Engineer: The surface to be covered is a stretch of strands and neighbouring loops on a bacterial glyoxalase-like domain-containing protein, and the binder is an 84-residue minibinder.

The target sequence: MKLHGAILFVKDLDRMASFYGETLGLPALPASCTTSWPSFEAGFGLHAIPPHIADEIEITNPPRIREETPIKLIFTVTDLAGEVSRLQAAGVQLELKPWGAADGIDPEGNVFQLVGV

The starting binder: GFVASNELTVEIRLRKGKSGTLFFLVDGEIVPITFTLSSSGTVTMSADNEDALDLIRMTRSNIDEDDPDYLWPRMTLPLDNDSQ

In silico complex, binder last:
Amino acid sequence: MKLHGAILFVKDLDRMASFYGETLGLPALPASCTTSWPSFEAGFGLHAIPPHIADEIEITNPPRIREETPIKLIFTVTDLAGEVSRLQAAGVQLELKPWGAADGIDPEGNVFQLVGV
Amino acid sequence: GFVASNELTVEIRLRKGKSGTLFFLVDGEIVPITFTLSSSGTVTMSADNEDALDLIRMTRSNIDEDDPDYLWPRMTLPLDNDSQ
Repeated sequence: MKLHGAILFVKDLDRMASFYGETLGLPALPASCTTSWPSFEAGFGLHAIPPHIADEIEITNPPRIREETPIKLIFTVTDLAGEVSRLQAAGVQLELKPWGAADGIDPEGNVFQLVGV
Repeated sequence: GFVASNELTVEIRLRKGKSGTLFFLVDGEIVPITFTLSSSGTVTMSADNEDALDLIRMTRSNIDEDDPDYLWPRMTLPLDNDSQ
């Protein structure tokens, strides 16, 4: 029995795959035709929220933390301060904490954290 | 830049006295695992496939910065490159 990763449920697969893969810079795994879940080497994949549930979820612009988002993904980076500066310049809501982590909000209001090595 | 790791760290936000469910990909299947936070701050895990619970290592719970009725139980997900 193998754990392949956590699943983050999202309303917009393309937008969220672009955020984690292009904006954050996480290496993506190749998808197959029969398992079209965008996945990342960091250990998680994206899955569509069923439409009847998705229609009840409001995504704001700028995003705010969702009341129903229980998950926080935590990623390790080199040069934490540099990554925070780069991402803030790209418009990501992200705050460097005094204890050496940075909490951020993805485009659908899921919380993530960056920590330095 | 992103640092490759053989582990992923994840937290779940739970209100005291409540449960939350996270979903994991295990052997090609979506496996729900339910996390329950007692009023005293104890976290327990449950799943229909109880063997899946051994794949997740709970470490500690962090206090929610804004609401003391919430905690952020933390877990480590060991990742296996042998995923064919």

How do they meet?

Analyst: The binder's first two strands pair with target strands through backbone hydrogen bonds, and its first helix lies by the target's N-terminus. All structures and effects on binding here are computed, not measured. Each variant makes a substitution in the incumbent, the best binder so far.

Engineer: Good or bad for binding: aspartate in place of Ala52?

Analyst: Bad, by prediction. Either residue in this first-helix position only grazes target Met1, while binder Asp51 loses its hold on that methionine and binder Leu8 shifts partners. A carboxylate may be unwelcome beside a greasy side chain.

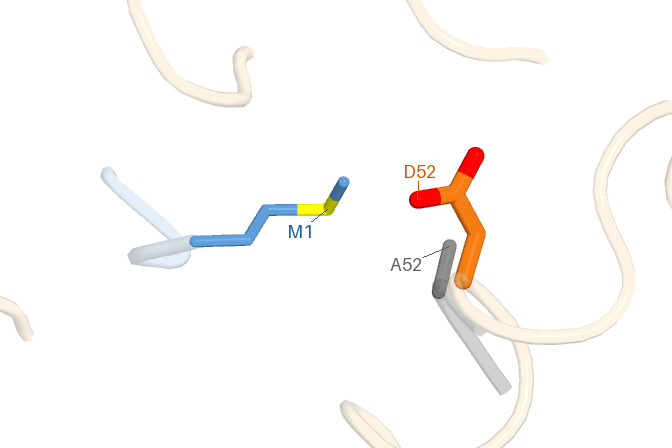
Aspartate in place of Ala52 near target Met1, with the old side chain gray, the new one orange and the target blue. Dashes in these pictures mark polar contacts in a single prediction; only those that persist from model to model count as bonds in the text.

Engineer: Does valine in place of Leu8 leave binding intact?

Analyst: No, predicted binding falls sharply. Leucine, on the first strand, reaches target Gly43 and Phe75; valine keeps only Gly43, and contacts rearrange elsewhere. The shorter side chain probably cannot fill this hydrophobic space.

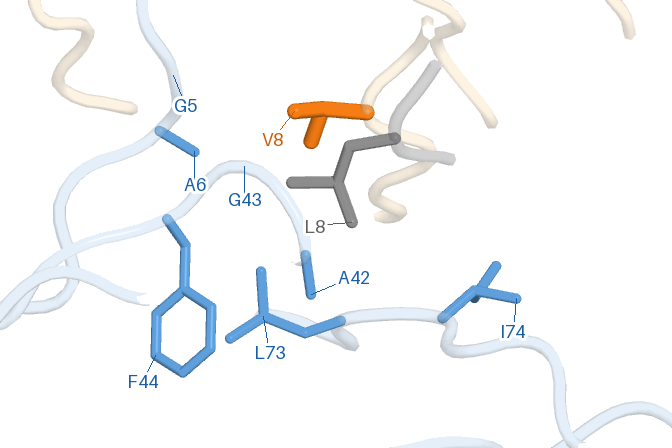
Valine in place of Leu8, with target residues including Gly43, Phe44 and Leu73.

Engineer: I'm thinking about aspartate in place of Leu25. Worth it?

Analyst: Probably, yes. A gain is predicted, and this becomes the incumbent. The second-strand residue keeps its backbone bonds to target His4 and Gly5, still touches His4 and Ile7, and adds Trp37. Binder Ile30 also gains target Phe9 and His47. A small polar group may suit the histidine and tryptophan, though no new hydrogen bond appears.

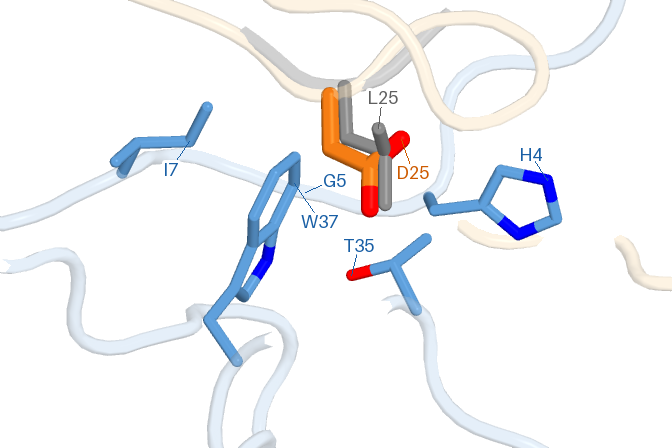
Aspartate in place of Leu25, with target His4, Gly5, Ile7, Thr35 and Trp37.

Engineer: Consider tyrosine in place of Asp27. Does it raise, lower or preserve binding?

Analyst: Preserves it, in the model. This loop residue gives up target Met1 and its hydrogen bonds to the backbone of target Lys2, resting against that lysine instead. The new packing may offset the loss.

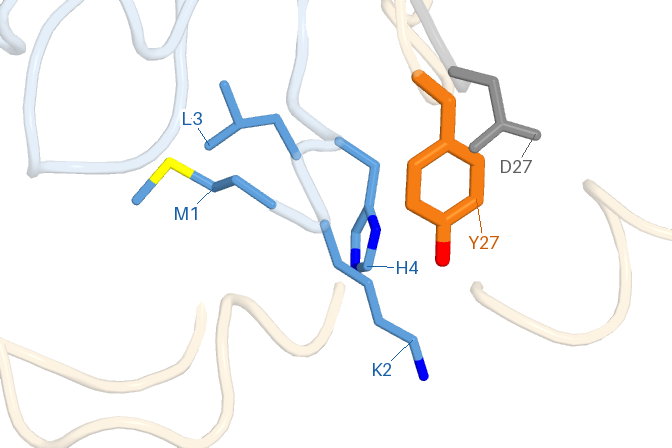
Tyrosine in place of Asp27, with target Met1 through His4.

Engineer: Is serine in place of Leu55 good or bad?

Analyst: Neither, as computed. Leucine, in the first helix, touches target Met1 and Leu3; serine keeps only Leu3. Binder Val26 picks up Leu3 and binder Asp27 bonds to target His4, perhaps compensating.

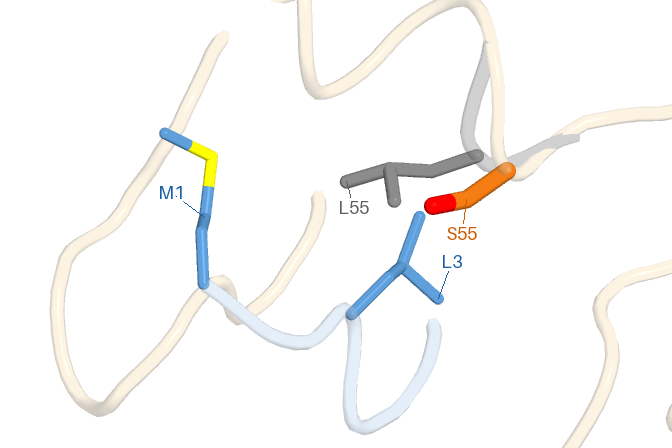
Serine in place of Leu55, with target Met1 and Leu3.

Engineer: Does binding survive tryptophan in place of Phe23?

Analyst: Yes, it is predicted to be essentially untouched. Both aromatics, on the second strand, lie against target Phe9 and keep the backbone bond to target Ile7. The larger ring finds no further partner.

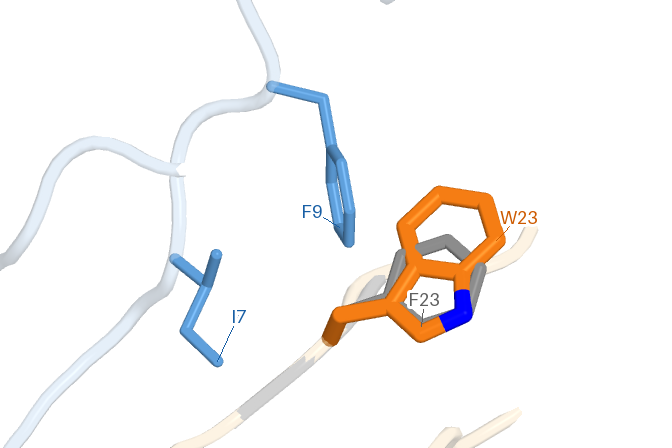
Tryptophan in place of Phe23, with target Ile7 and Phe9.

Engineer: Would asparagine in place of Asp27 be worth it?

Analyst: Not for binding; no change is expected. The similarly shaped amide keeps the contact with target Met1 and the bonds to the target's Lys2 backbone. As with tyrosine, the charge seems dispensable.

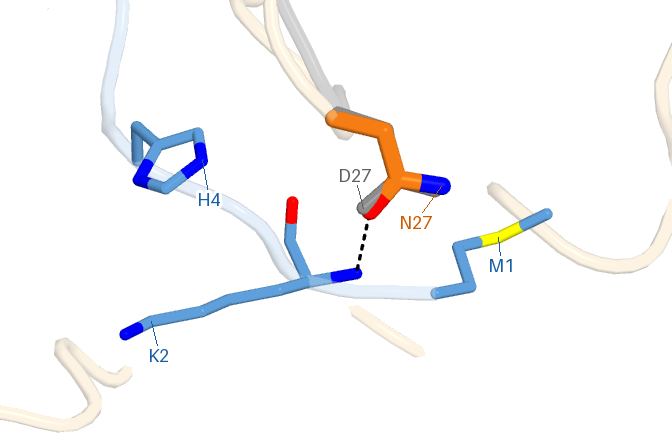
Asparagine in place of Asp27, with target Met1, Lys2 and His4.

Engineer: Consider glutamate in place of Leu79. Which way does binding go?

Analyst: Down, the model says. This loop leucine sits against target Gly43, whereas glutamate has no lasting partner. Binder Leu8 and Leu77 also lose target Phe75 and Ala6, respectively. A charged group probably prefers water to this nonpolar contact.

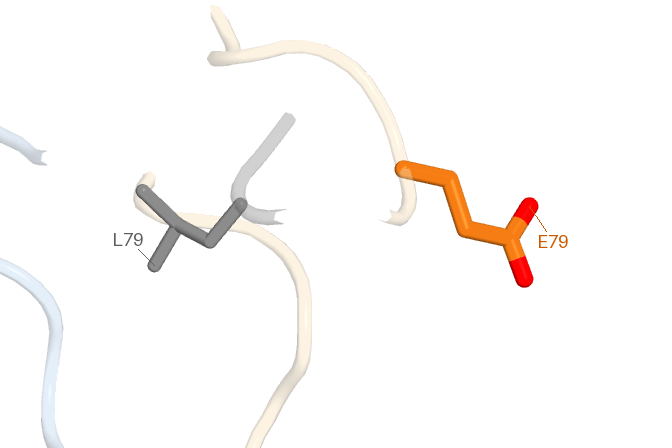
Glutamate in place of Leu79, with the old binder laid onto the new pose and no target residue near enough to draw.

Engineer: Good or bad: glycine in place of Asp51?

Analyst: Neither is predicted. Removing this first-helix side chain reduces its contact with target Met1 to a graze, so that contact apparently contributes little.

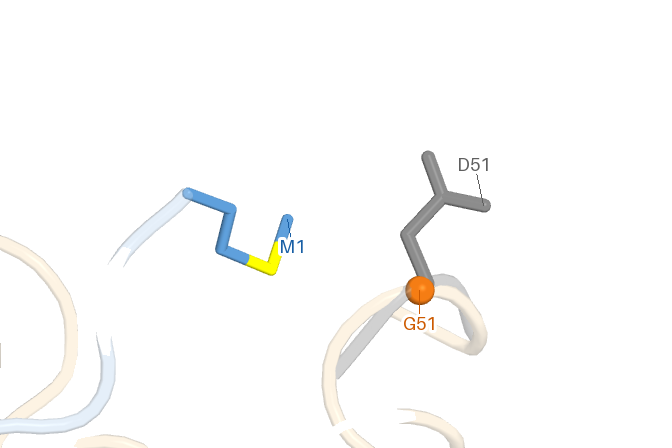
Glycine in place of Asp51, with target Met1.

Engineer: Does glutamine in place of Glu65 leave binding intact?

Analyst: Yes, computed binding is about the same, although this loop loses its salt bridge to target Lys97 and its contact with target Trp99. The ion pair may be worth little more than the hydration it displaces.

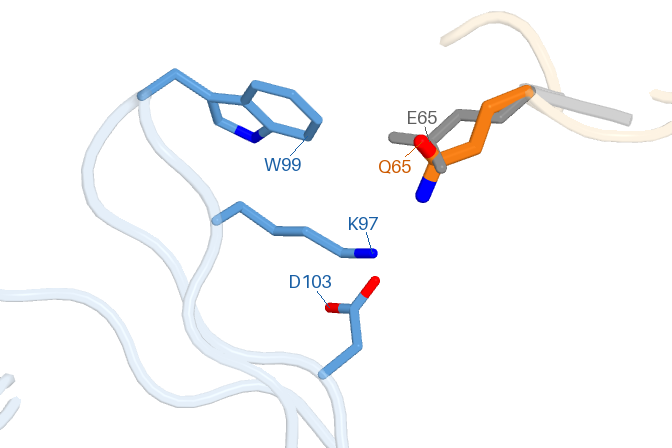
Glutamine in place of Glu65, with target Lys97, Trp99 and Asp103.

Engineer: What about tyrosine in place of Arg13? Worth it?

Analyst: Probably not; binding is predicted to fall. Both residues, in the loop after the first strand, touch target Pro70 and bond to its backbone. Binder Phe2 loses target Phe75, but the local contacts don't explain the drop.

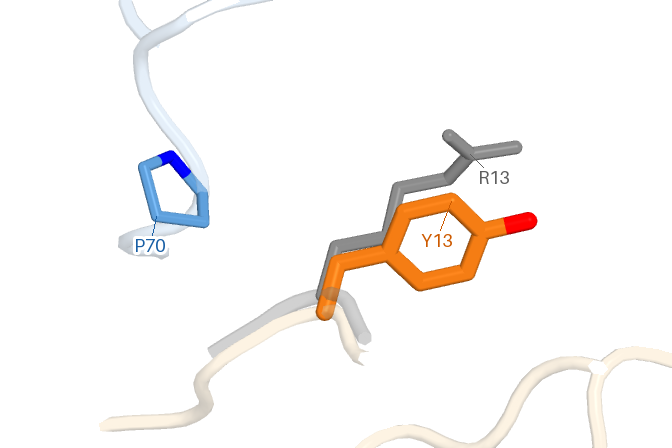
Tyrosine in place of Arg13, with target Pro70.

Engineer: Consider aspartate in place of Asn49. Is binding raised, lowered or preserved?

Analyst: Preserved, by prediction. This loop position only brushes target Met1 either way, so the added charge probably has little to act on.

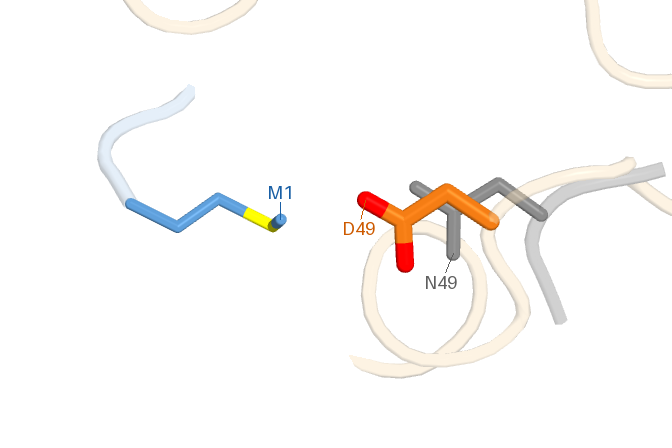
Aspartate in place of Asn49, with target Met1.

Engineer: Is isoleucine in place of Arg13 good or bad for binding?

Analyst: Bad, as modelled. The contacts with target Pro70 again persist, while binder Leu8 loses target Phe75 and binder Leu77 loses target Gly5. Since both replacements are more hydrophobic, arginine's charge or flexibility may matter, though no salt bridge shows it.

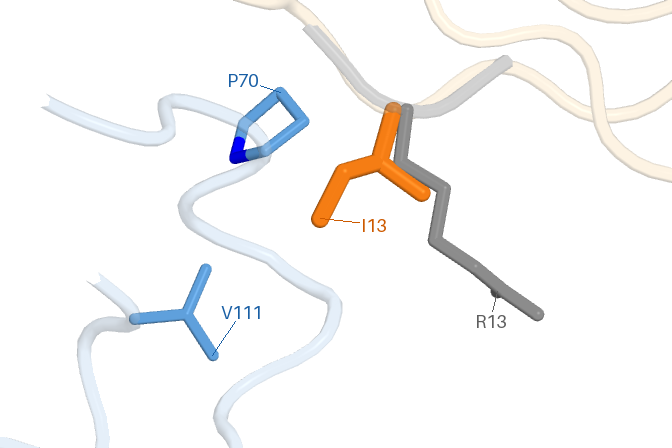
Isoleucine in place of Arg13, with target Pro70 and Val111.

Engineer: Does binding hold with glutamate in place of Asp51?

Analyst: Yes, with essentially no predicted change. The longer acid rests on target Met1 as aspartate does. Taken with glycine, this suggests a tolerant position.

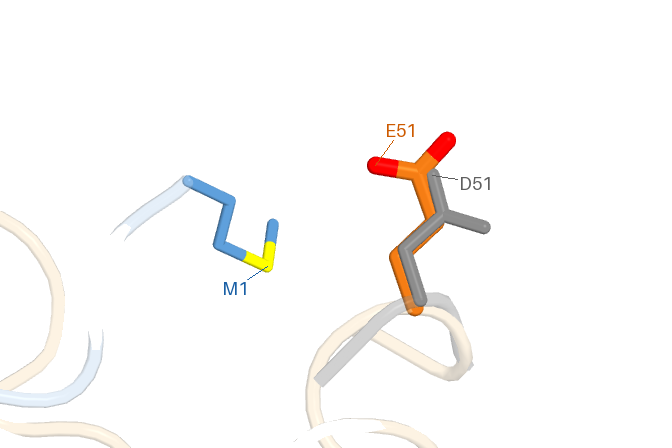
Glutamate in place of Asp51, with target Met1.

Engineer: I'm thinking about tyrosine in place of Leu22. Worth it?

Analyst: Not for binding, which is expected to stay level. The second-strand leucine touches target Ile71, and tyrosine extends to Thr69 and Pro70. Binder Arg13 loses its packing and backbone bond with that proline, so the changes may cancel.

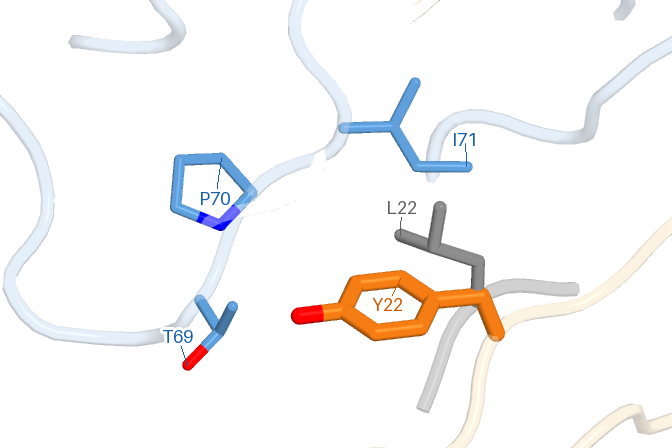
Tyrosine in place of Leu22, with target Thr69, Pro70 and Ile71.

Engineer: Consider tryptophan in place of Asn81. What happens to binding?

Analyst: The prediction is that it holds steady. Asparagine, in the C-terminal loop, skims target Lys2. Tryptophan lies against target His4 and Leu29, and binder Asp25 and Asp80 gain hydrogen bonds to the target. Why these additions bring no gain is unclear.

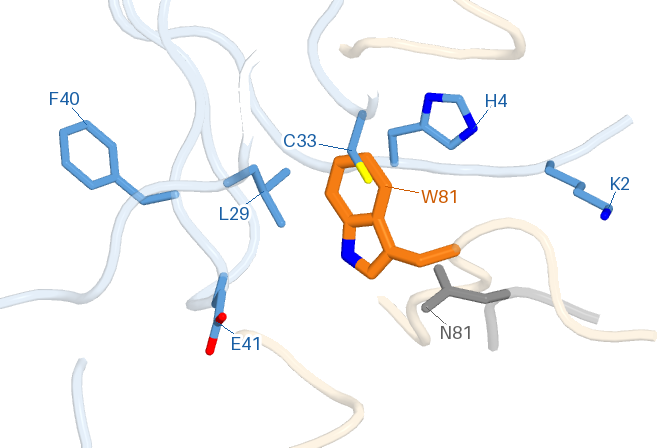
Tryptophan in place of Asn81, with target residues including Lys2, His4 and Leu29.

Engineer: Good or bad: methionine in place of Val26?

Analyst: Neither, in the model. The longer second-strand side chain keeps target Met1 and adds Leu3, while binder Asp51 loses Met1. Either hydrophobic residue seems to serve.

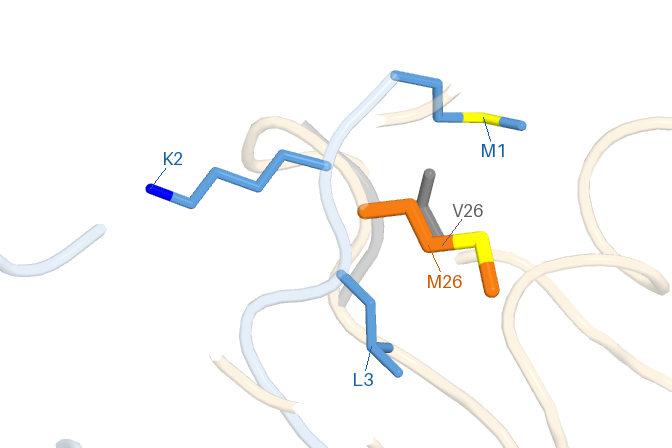
Methionine in place of Val26, with target Met1, Lys2 and Leu3.

Engineer: Does histidine in place of Ala52 leave binding intact?

Analyst: Yes, and it improves predicted binding, making this the incumbent. Histidine settles against target Met1, which alanine and aspartate only graze. Binder Asp51 loses Met1 with both replacements, so the difference plausibly lies in the ring, which offers methionine a broad face.

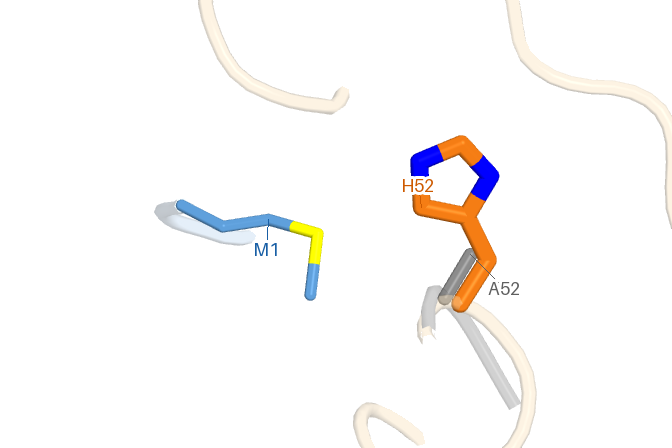
Histidine in place of Ala52, with target Met1.

Engineer: Would serine in place of Trp72 be worth it?

Analyst: Probably not; a large loss is predicted. Tryptophan, on the sixth strand, covers target Lys72 and Val111, while serine holds neither. Binder Glu11 loses its salt bridge to that lysine, and binder Glu65 loses target Lys97 and Trp99. The ring likely supplies nonpolar packing and steadies the lysine.

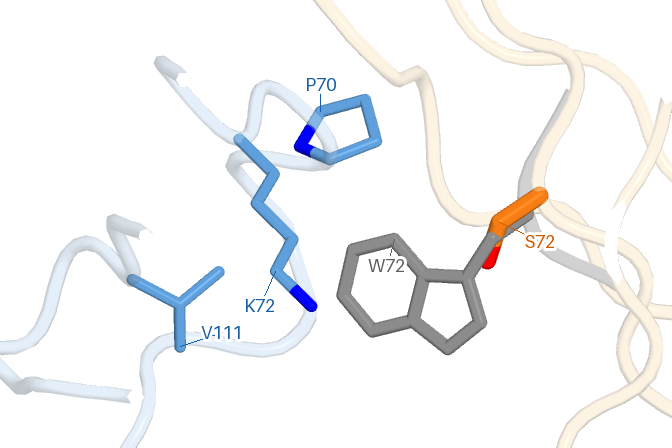
Serine in place of Trp72, with target Pro70, Lys72 and Val111.

Engineer: Which design comes out best?

Analyst: The one with aspartate in place of Leu25 and histidine in place of Ala52. It is predicted to bind better than the start, with a confidently modelled interface.

Its sequence: GFVASNELTVEIRLRKGKSGTLFFDVDGEIVPITFTLSSSGTVTMSADNEDHLDLIRMTRSNIDEDDPDYLWPRMTLPLDNDSQ

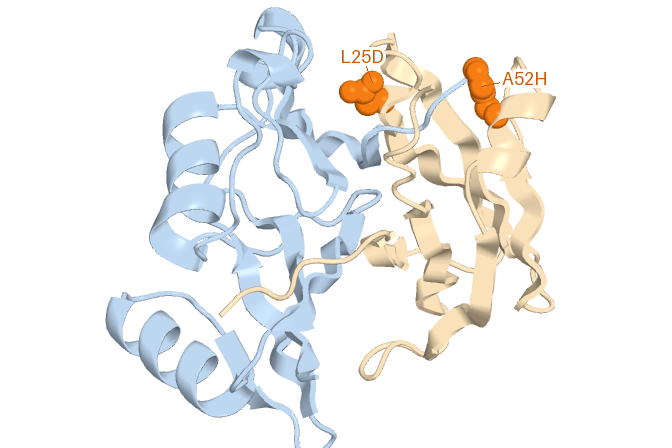
The whole final complex, with the target pale blue, the binder pale orange and the side chains at Asp25 and His52 as orange spheres.

Engineer: So what does this target want from a binder?

Analyst: The predictions favor a framework of paired backbones: binder Thr9 and Glu11 with target Ile74 and Lys72, and binder Phe23 and Asp25 with target Ile7, His4 and Gly5. On that framework, they favor keeping the binder's hydrophobic Leu8 by target Gly43 and Phe75, its large aromatic Trp72 over target Lys72 and Val111, and its nonpolar Leu79 by target Gly43. They prefer aspartate at binder position 25, beside target His4 and Trp37, histidine at 52 against target Met1, and arginine at 13.

Binder positions 22, 23, 26, 27, 49, 51, 55, 65 and 81 tolerate the substitutions tried, and extra contacts there bring no predicted gain. The changes to avoid are shrinking the binder's Leu8 or Trp72, putting an acid at 52 or 79, and replacing its Arg13 with a hydrophobic residue.